The target is a nucleoprotein/polynucleotide-associated enzyme from unclassified Achromatium.

Target sequence: MKNALQEQLLKHGLVNKSKAQQVRKEQRKQAKNSSNQTKELVAKSMAEKVARDRELNRQKELKQTAKAHKILIKQFIEQHRLNEPHADQVYNFTHDSNIKRIYVTSNQKDRLIKSKLAIVYWQDRYSLIEVEAANKIRELSKEIFIFIAPPQDQTADEEYYADFQIPDDLMW

Starting binder sequence: SRRDLYQAMRFKIRRLLREARGDPEMYARFERAYPILLRLFRLMRAGGASEEALQELFREFVERVQ

The two are predicted to dock like this:
Amino acid sequence: MKNALQEQLLKHGLVNKSKAQQVRKEQRKQAKNSSNQTKELVAKSMAEKVARDRELNRQKELKQTAKAHKILIKQFIEQHRLNEPHADQVYNFTHDSNIKRIYVTSNQKDRLIKSKLAIVYWQDRYSLIEVEAANKIRELSKEIFIFIAPPQDQTADEEYYADFQIPDDLMW
Amino acid sequence: SRRDLYQAMRFKIRRLLREARGDPEMYARFERAYPILLRLFRLMRAGGASEEALQELFREFVERVQ
């Protein structure tokens, strides 16, 4: 009884020994593959984090550049602003679909008509500036509204308008 | 003055027409909206309309063309 039971256990141990060796081989192979998959997942996760960090840094730099640009534009407009607090002449111009007004001196009104002055819209305010300054603002930003009256053109424009009557003057 | 108001409108109207000559769909919109301009011109000549009414007609014209 003892020897037969012990041999049965050894028989099972022999068969299980071969199977246990095969199982250890597969477990070692699976642990190696799992470790490789973990390293690959960690590397992918780190690469994704690096990409997100680079994109966040780029967005931060873009915001700081845009902020600095707005400050420069503001300072430039304030430096070149010609608006006079006691000016009493109304000058009408179009911004989008709306007629807007600014108050200018008689001299400034004449210079606006002659395309020597421009009107810039910045931070909810219209500023009167030299056309040369307005052109510099255009180089800095394409989004800022700038109005320049057209030069008085006597010849080329008439052909463009022949299809519809648009009177030169309605009142006087 | 109303003359100055009209000149600002006329500048925009002429610019829109010039742009429309290069764009058949915009030209068609300009043509359909042109009666609004005729009404605007008539009201400005007559002199009885408020500036707000004149600017509303002008804005309607521009919005239909653009």

All structures and binding effects described here are computed predictions rather than measurements.

Q: Do Y27R and E31R make a better or a worse predicted binder than the starting sequence?

A: A worse one. In the starting binder, Tyr27 hydrogen-bonds to target Asp163, and both Tyr27 and Glu31 lie against target Phe164. The variant cannot be placed reliably, perhaps because two arginines on helix 2 cover that aromatic ring poorly. The parent sequence, meaning the best design so far, stays unchanged.

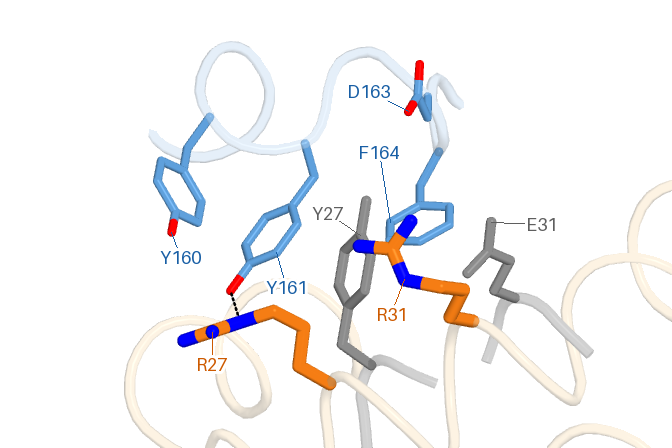
Y27R and E31R near target Asp163 and Phe164, with old side chains in gray, new ones in orange and target residues in blue. Here and below, any dashes link polar atoms that lie close in one sampled model; the discussion ignores those that don't recur across predictions.

Q: Should R14G with Y34I be considered a predicted gain-of-binding variant?

A: No, it is predicted to lose binding. Binder Arg14 rests against target Tyr161 and Ile166, while binder Tyr34 touches target Phe164 and hydrogen-bonds to the Gln165 backbone. Glycine has no side chain and isoleucine no hydroxyl, so either mutation could matter, though the variant's binding mode is uncertain.

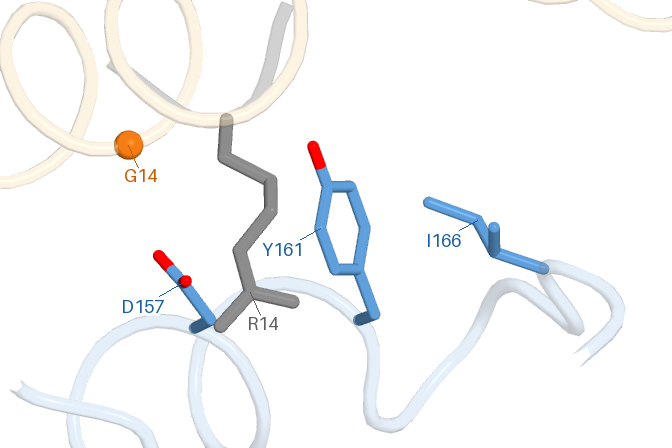
R14G with target Asp157, Tyr161 and Ile166.

Q: Is the variant with Y27W and E51N expected to bind less well than the parent sequence?

A: Yes, less well in the model. Tryptophan keeps binder position 27 aromatic but lacks tyrosine's hydroxyl for target Asp163. On helix 3, neutral asparagine cannot reproduce Glu51's salt bridge to target Arg101. No dependable structure emerges, and the two effects cannot be separated here.

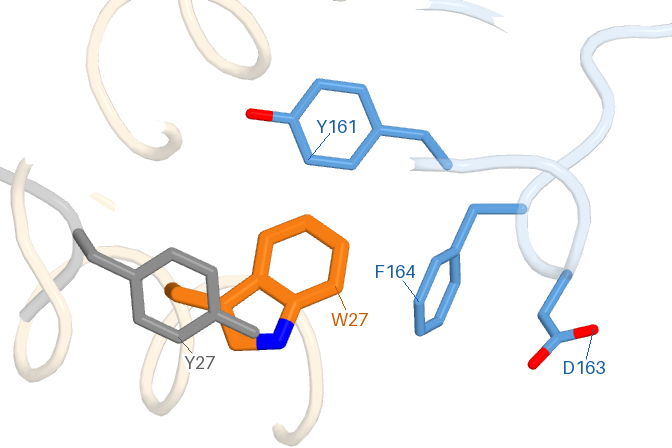
Y27W beside target Tyr161, Asp163 and Phe164.

Q: What consequence do L17K and R21H have for predicted binding?

A: It becomes weaker. On binder helix 1, Leu17 nestles against target Tyr161 and Phe164, and Arg21 contacts target Tyr160 and pairs with Asp163. The new contacts are uncertain, but putting a charged lysine into a hydrophobic contact is a plausible cost, as is shortening residue 21.

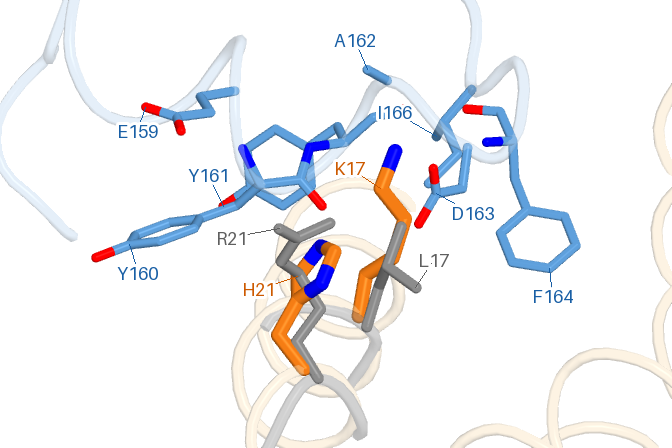
L17K and R21H, laid onto the parent's pose, near target Tyr160, Tyr161, Asp163 and Phe164.

Q: Is modelled binding preserved in the variant with Q7N and R10K?

A: Yes, essentially preserved. The shorter binder Asn7 loses Gln7's hydrogen bond to the backbone of target Asp168. Binder Lys10 bonds to that backbone instead, giving up arginine's salt bridge to Asp168 and its bond to the Pro167 backbone. New hydrogen bonds from binder Ala8 and Arg14 to target Thr94 and Ile166 may compensate. Neither mutation is kept.

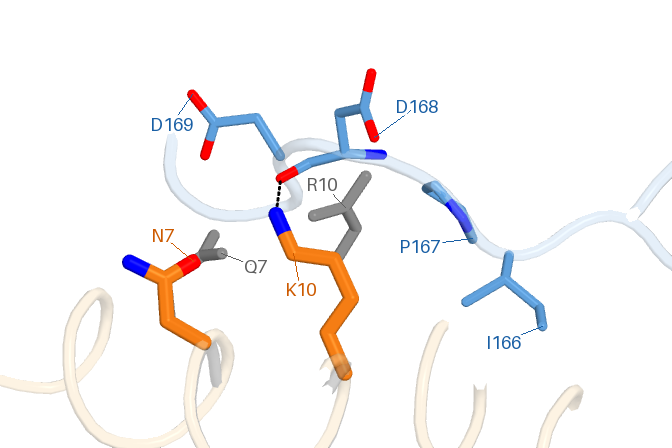
Q7N and R10K along target Ile166, Pro167, Asp168 and Asp169.

Q: If R10L and R45I were the only differences from the parent sequence, would computed binding remain the same?

A: No, it is predicted to decrease. Unlike lysine, leucine at binder position 10 offers neither charge nor a side-chain hydrogen bond to the target loop around Asp168. Binder Arg45, which leans on target Leu170, changes too, and with no reliable pose the cause remains open.

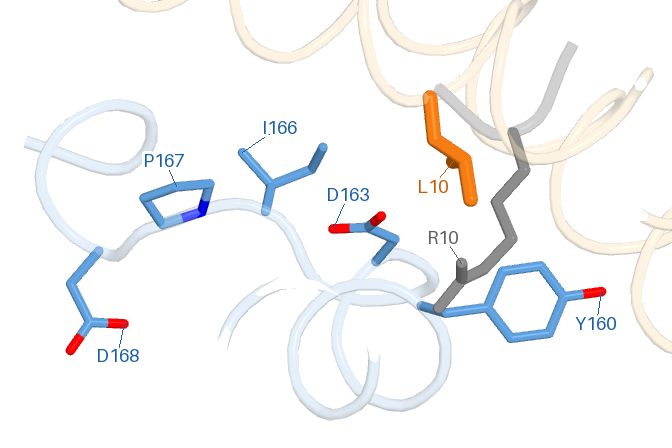
R10L near target Ile166, Pro167 and Asp168.

Q: Would you expect Q55E to make this a better or a worse binder?

A: A better binder, by prediction. Gln55 on binder helix 3 lies against target Ile99. Glutamate, nearly the same shape, keeps that contact and adds a salt bridge to target Arg101, which probably explains the gain. Binder Lys12 also picks up a hydrogen bond to the backbone of target Asp96. Q55E joins the parent sequence.

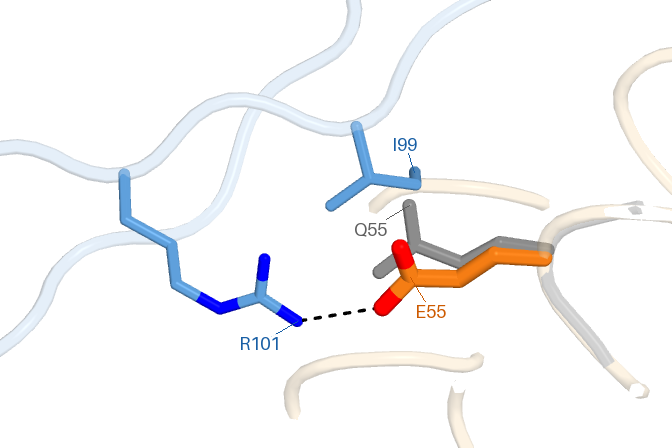
Q55E with target Ile99 and Arg101.

Q: Does A8Q with E63D count as a gain-of-binding variant in the model?

A: No, predicted binding falls sharply. Binder Ala8 sits against target Asn92, close enough to the strand for a backbone hydrogen bond to Thr94, whereas binder Glu63 only grazes target Ser97. A lack of room for glutamine is a reasonable guess, although the variant has no trustworthy pose to confirm it.

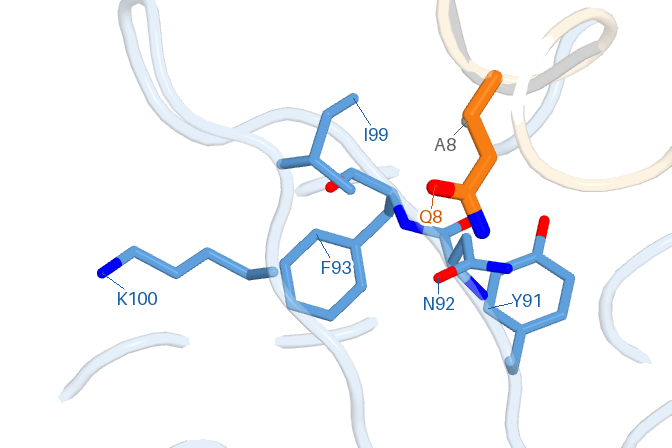
A8Q, laid onto the parent's pose, near target Asn92, Phe93 and Ile99.

Q: Is the variant with R14Y and R39E predicted to bind less well than the parent sequence?

A: No, it is predicted to bind better. Binder Tyr14 keeps arginine's contact with target Ile166 and also lies against Glu158 and Glu159. Binder Arg18 and Arg10 gain salt bridges to those two glutamates, respectively, while binder Phe58 loses contact with target Thr94. Binder residue 39 has no steady contact before or after, so the ring seems the likelier contributor, though it is not tested alone. Both mutations are carried forward.

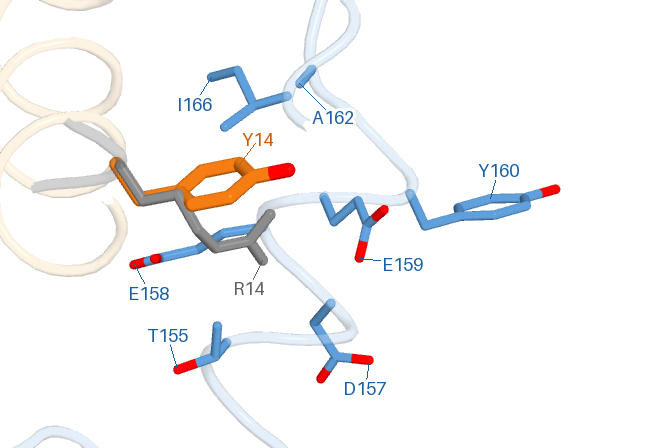
R14Y with target Glu158, Glu159 and Ile166.

Q: What do R3M and E55L do to computed binding?

A: They weaken it. Binder residue 3 trades its salt bridge to target Asp169 for contact with Met171. Binder Leu55 still touches target Ile99 but cannot pair with Arg101, and some helix 1 contacts fade as well. Hydrophobic contact appears to be a poor substitute for charge pairing at one or both sites.

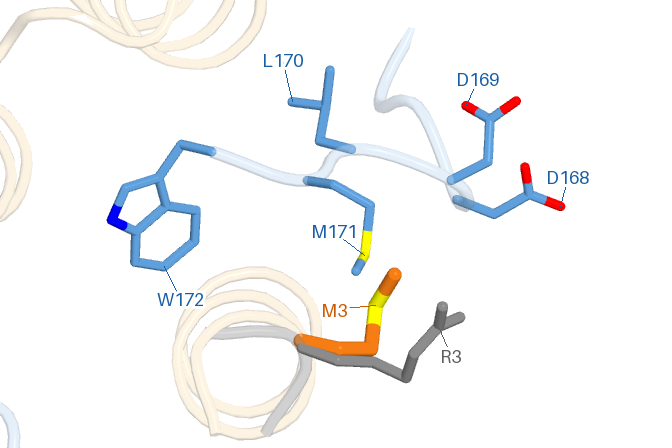
R3M near target Asp169, Met171 and Trp172.

Q: Does the model preserve binding in the variant with A8V and F58H?

A: No, predicted binding is greatly reduced, and the binder finds no convincing placement. Branched valine may crowd target Asn92 and Thr94, where alanine fits. Histidine also puts a more polar ring where binder Phe58 meets target Ile99. Both enlargements of Ala8 fare badly, but each comes with another mutation.

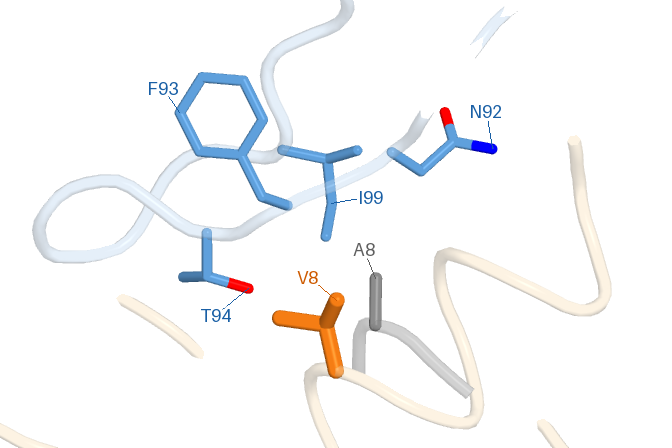
A8V, laid onto the parent's pose, with target Asn92, Phe93 and Thr94.

Q: If E51D were the only difference from the parent sequence, would predicted binding remain the same?

A: Yes, about the same. The shorter aspartate loses binder Glu51's salt bridge to target Arg101. That bridge seems dispensable, possibly because binder Glu55 now pairs with the same arginine. The parent sequence retains Glu51.

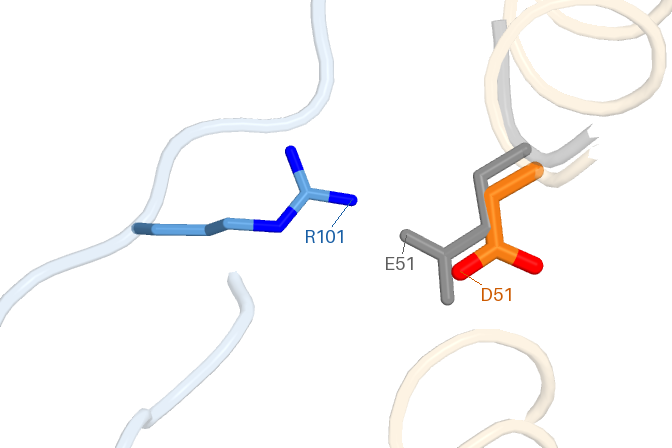
E51D and target Arg101.

Q: Can you judge whether R15E and E60R give a better or a worse predicted binder?

A: A better one. Neither binder position touches the target steadily before or after, although binder Phe58 regains contact with target Thr94. The direct contacts do not explain the improvement, which might reflect a shift in charge distribution or helix packing. Both mutations enter the parent sequence.

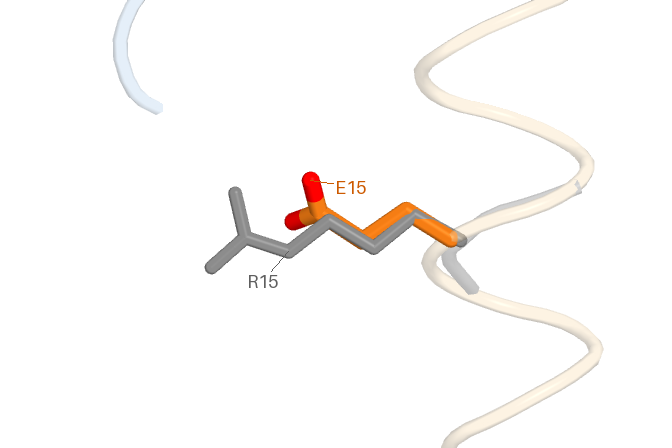
R15E, with no target residue near enough to draw.

Q: Should V62R be classed as a predicted gain-of-binding variant?

A: No, it brings a large predicted loss. Val62 on binder helix 3 rests against Ser97 in a target loop. The variant's arrangement is unresolved, but this single mutation suggests that a long, charged side chain does not suit a spot filled by compact valine.

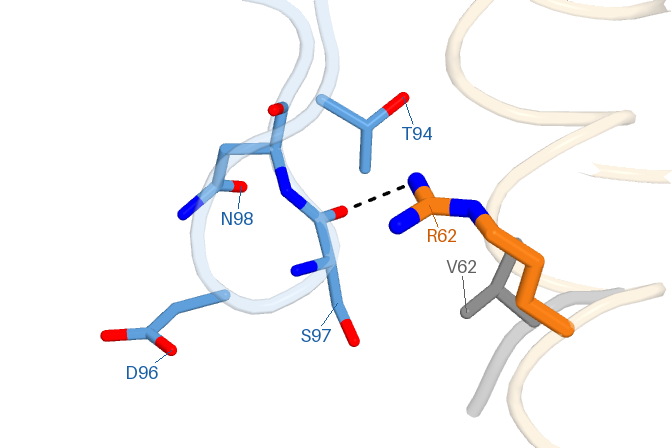
V62R near target Thr94, Asp96, Ser97 and Asn98.

Q: In the model, does the variant with F30W and L37F bind less well than the parent sequence?

A: Yes, its predicted binding is weaker. Binder Trp30 keeps the contact with target Phe164 and adds Ile166, and binder Phe37 reaches target Ile166 and Pro167 where leucine has no steady partner. However, binder Leu17 loses target Phe164, and binder Phe41 loses target Ile166. The larger rings may displace neighbours that already fit well.

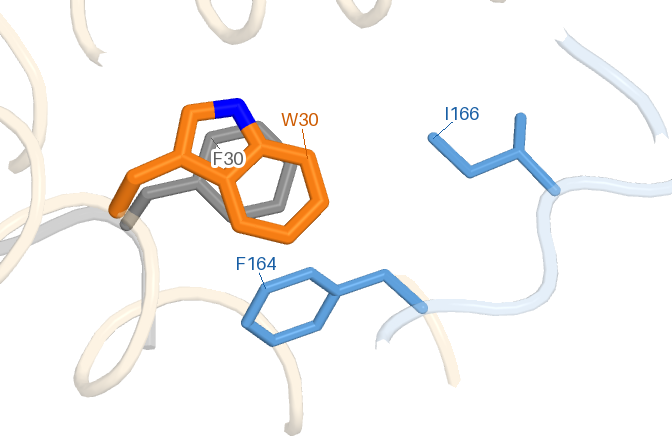
F30W with target Phe164 and Ile166.

Q: What consequence is R2I expected to have for binding?

A: Predicted binding becomes much weaker. Neither Arg2 in the current parent nor Ile2 holds a steady target contact, and binder Tyr6 even gains one with target Asp169. The contacts leave this loss unexplained.

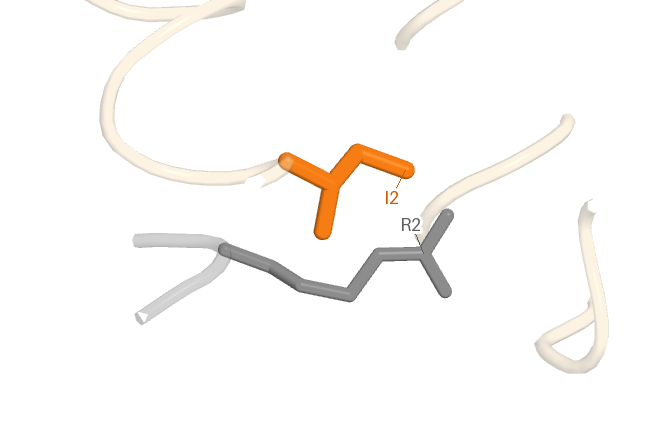
R2I, with the old binder laid onto the new pose and no target residue near enough to draw.

Q: Is computed binding preserved with R21K and E51A?

A: Yes, it is essentially preserved. Binder Lys21 keeps arginine's hydrogen bond to the backbone of target Tyr161 but loses the salt bridge to Asp163. Binder Ala51 gives up the bridge to target Arg101, echoing E51D. Neither bridge appears essential, and the parent sequence stays as it is.

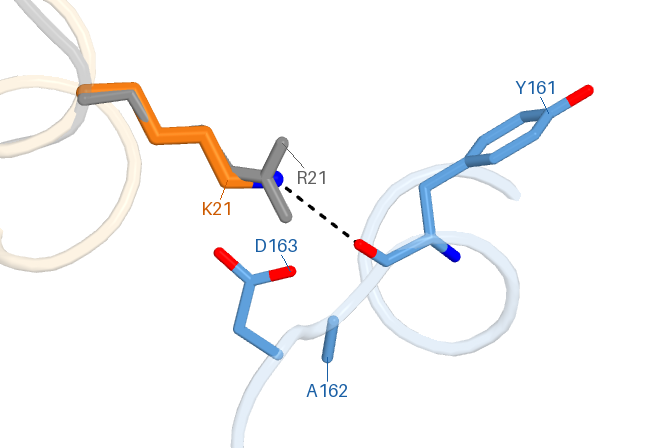
R21K beside target Tyr161, Ala162 and Asp163.

Q: With R3M and K12L as the only differences from the parent sequence, would modelled binding stay the same?

A: No, it is predicted to drop steeply. Binder Met3 again exchanges target Asp169 for Met171. Binder Leu12 touches target Thr94 and Ser97 but loses lysine's hydrogen bond to the Asp96 backbone. Binder Phe58, Arg59 and Glu63 also lose their contacts in this region, though Gln66 gains a bond to target Ser97. Both variants containing R3M do worse, so the loss cannot be assigned to K12L alone.

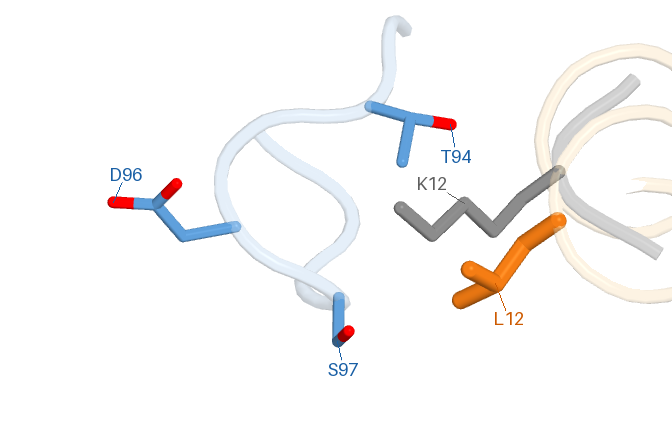
K12L with target Thr94, Asp96 and Ser97.

Q: Do Y34M and F58Y turn the parent sequence into a better or a worse predicted binder?

A: A far worse one. Methionine lacks the ring and hydroxyl that binder Tyr34 presents to target Phe164 and the Gln165 backbone. Tyrosine adds a hydroxyl where binder Phe58 meets target Thr94 and Ile99, possibly without room or a partner for it. The modelled complex is too uncertain to distinguish these explanations, and neither mutation is kept.

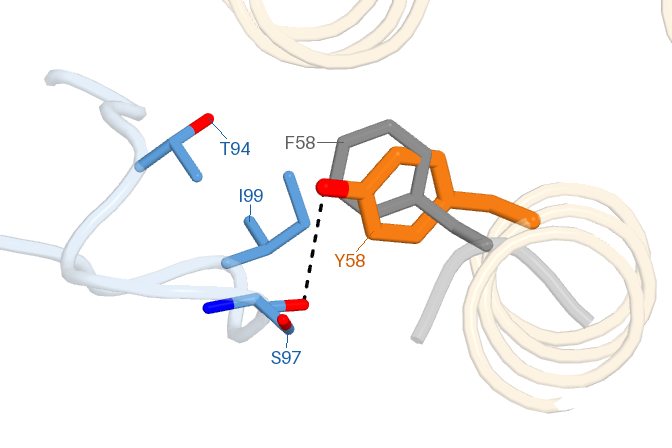
F58Y near target Thr94, Ser97 and Ile99.

The best design overall carries R14Y, R15E, R39E, Q55E and E60R. It is predicted to bind far better than the starting binder, with a confidently modelled interface.

Final binder sequence: SRRDLYQAMRFKIYELLREARGDPEMYARFERAYPILLELFRLMRAGGASEEALEELFRRFVERVQ

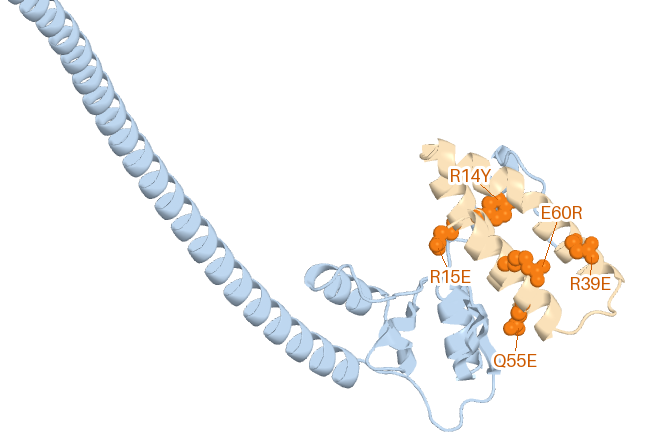
The whole final complex, with the target in pale blue, the binder in pale orange and side chains that differ from the start as orange spheres.

The predictions favor a binder that surrounds the target's loop residues Phe164, Ile166, Pro167 and Leu170 with aromatic and aliphatic side chains. Binder Tyr6, Ile13, Leu17, Tyr27, Phe30, Tyr34, Phe41 and Met44 do this, with the tyrosines also supplying hydrogen bonds. The acidic residues along the same target stretch suit positive partners: binder Arg3 for Asp169, Arg10 for Glu159 and Asp168, and Arg18 for Glu158. Tyrosine at binder position 14 spans both kinds of surface.

Along the target segment from Asn92 to Arg101, the predictions favor small side chains at binder positions 8 and 62, a hydrogen-bond donor such as lysine at 12, phenylalanine at 58 and glutamate at 55. The preferences at 55 and 62 rest on single mutations, while the others are inferred from pairs. Binder position 51 is tolerant once Glu55 is present, and lysine appears acceptable at 10 and 21.

The predictions argue against enlarging binder Ala8, placing arginine at 62, adding bulk at 30 and 37 together, or swapping the charged residues at 3, 10, 12 and 55 for hydrophobic ones. They also favor keeping binder Arg2 and the pair Glu15 and Arg60, even though none of these holds a steady contact with the target.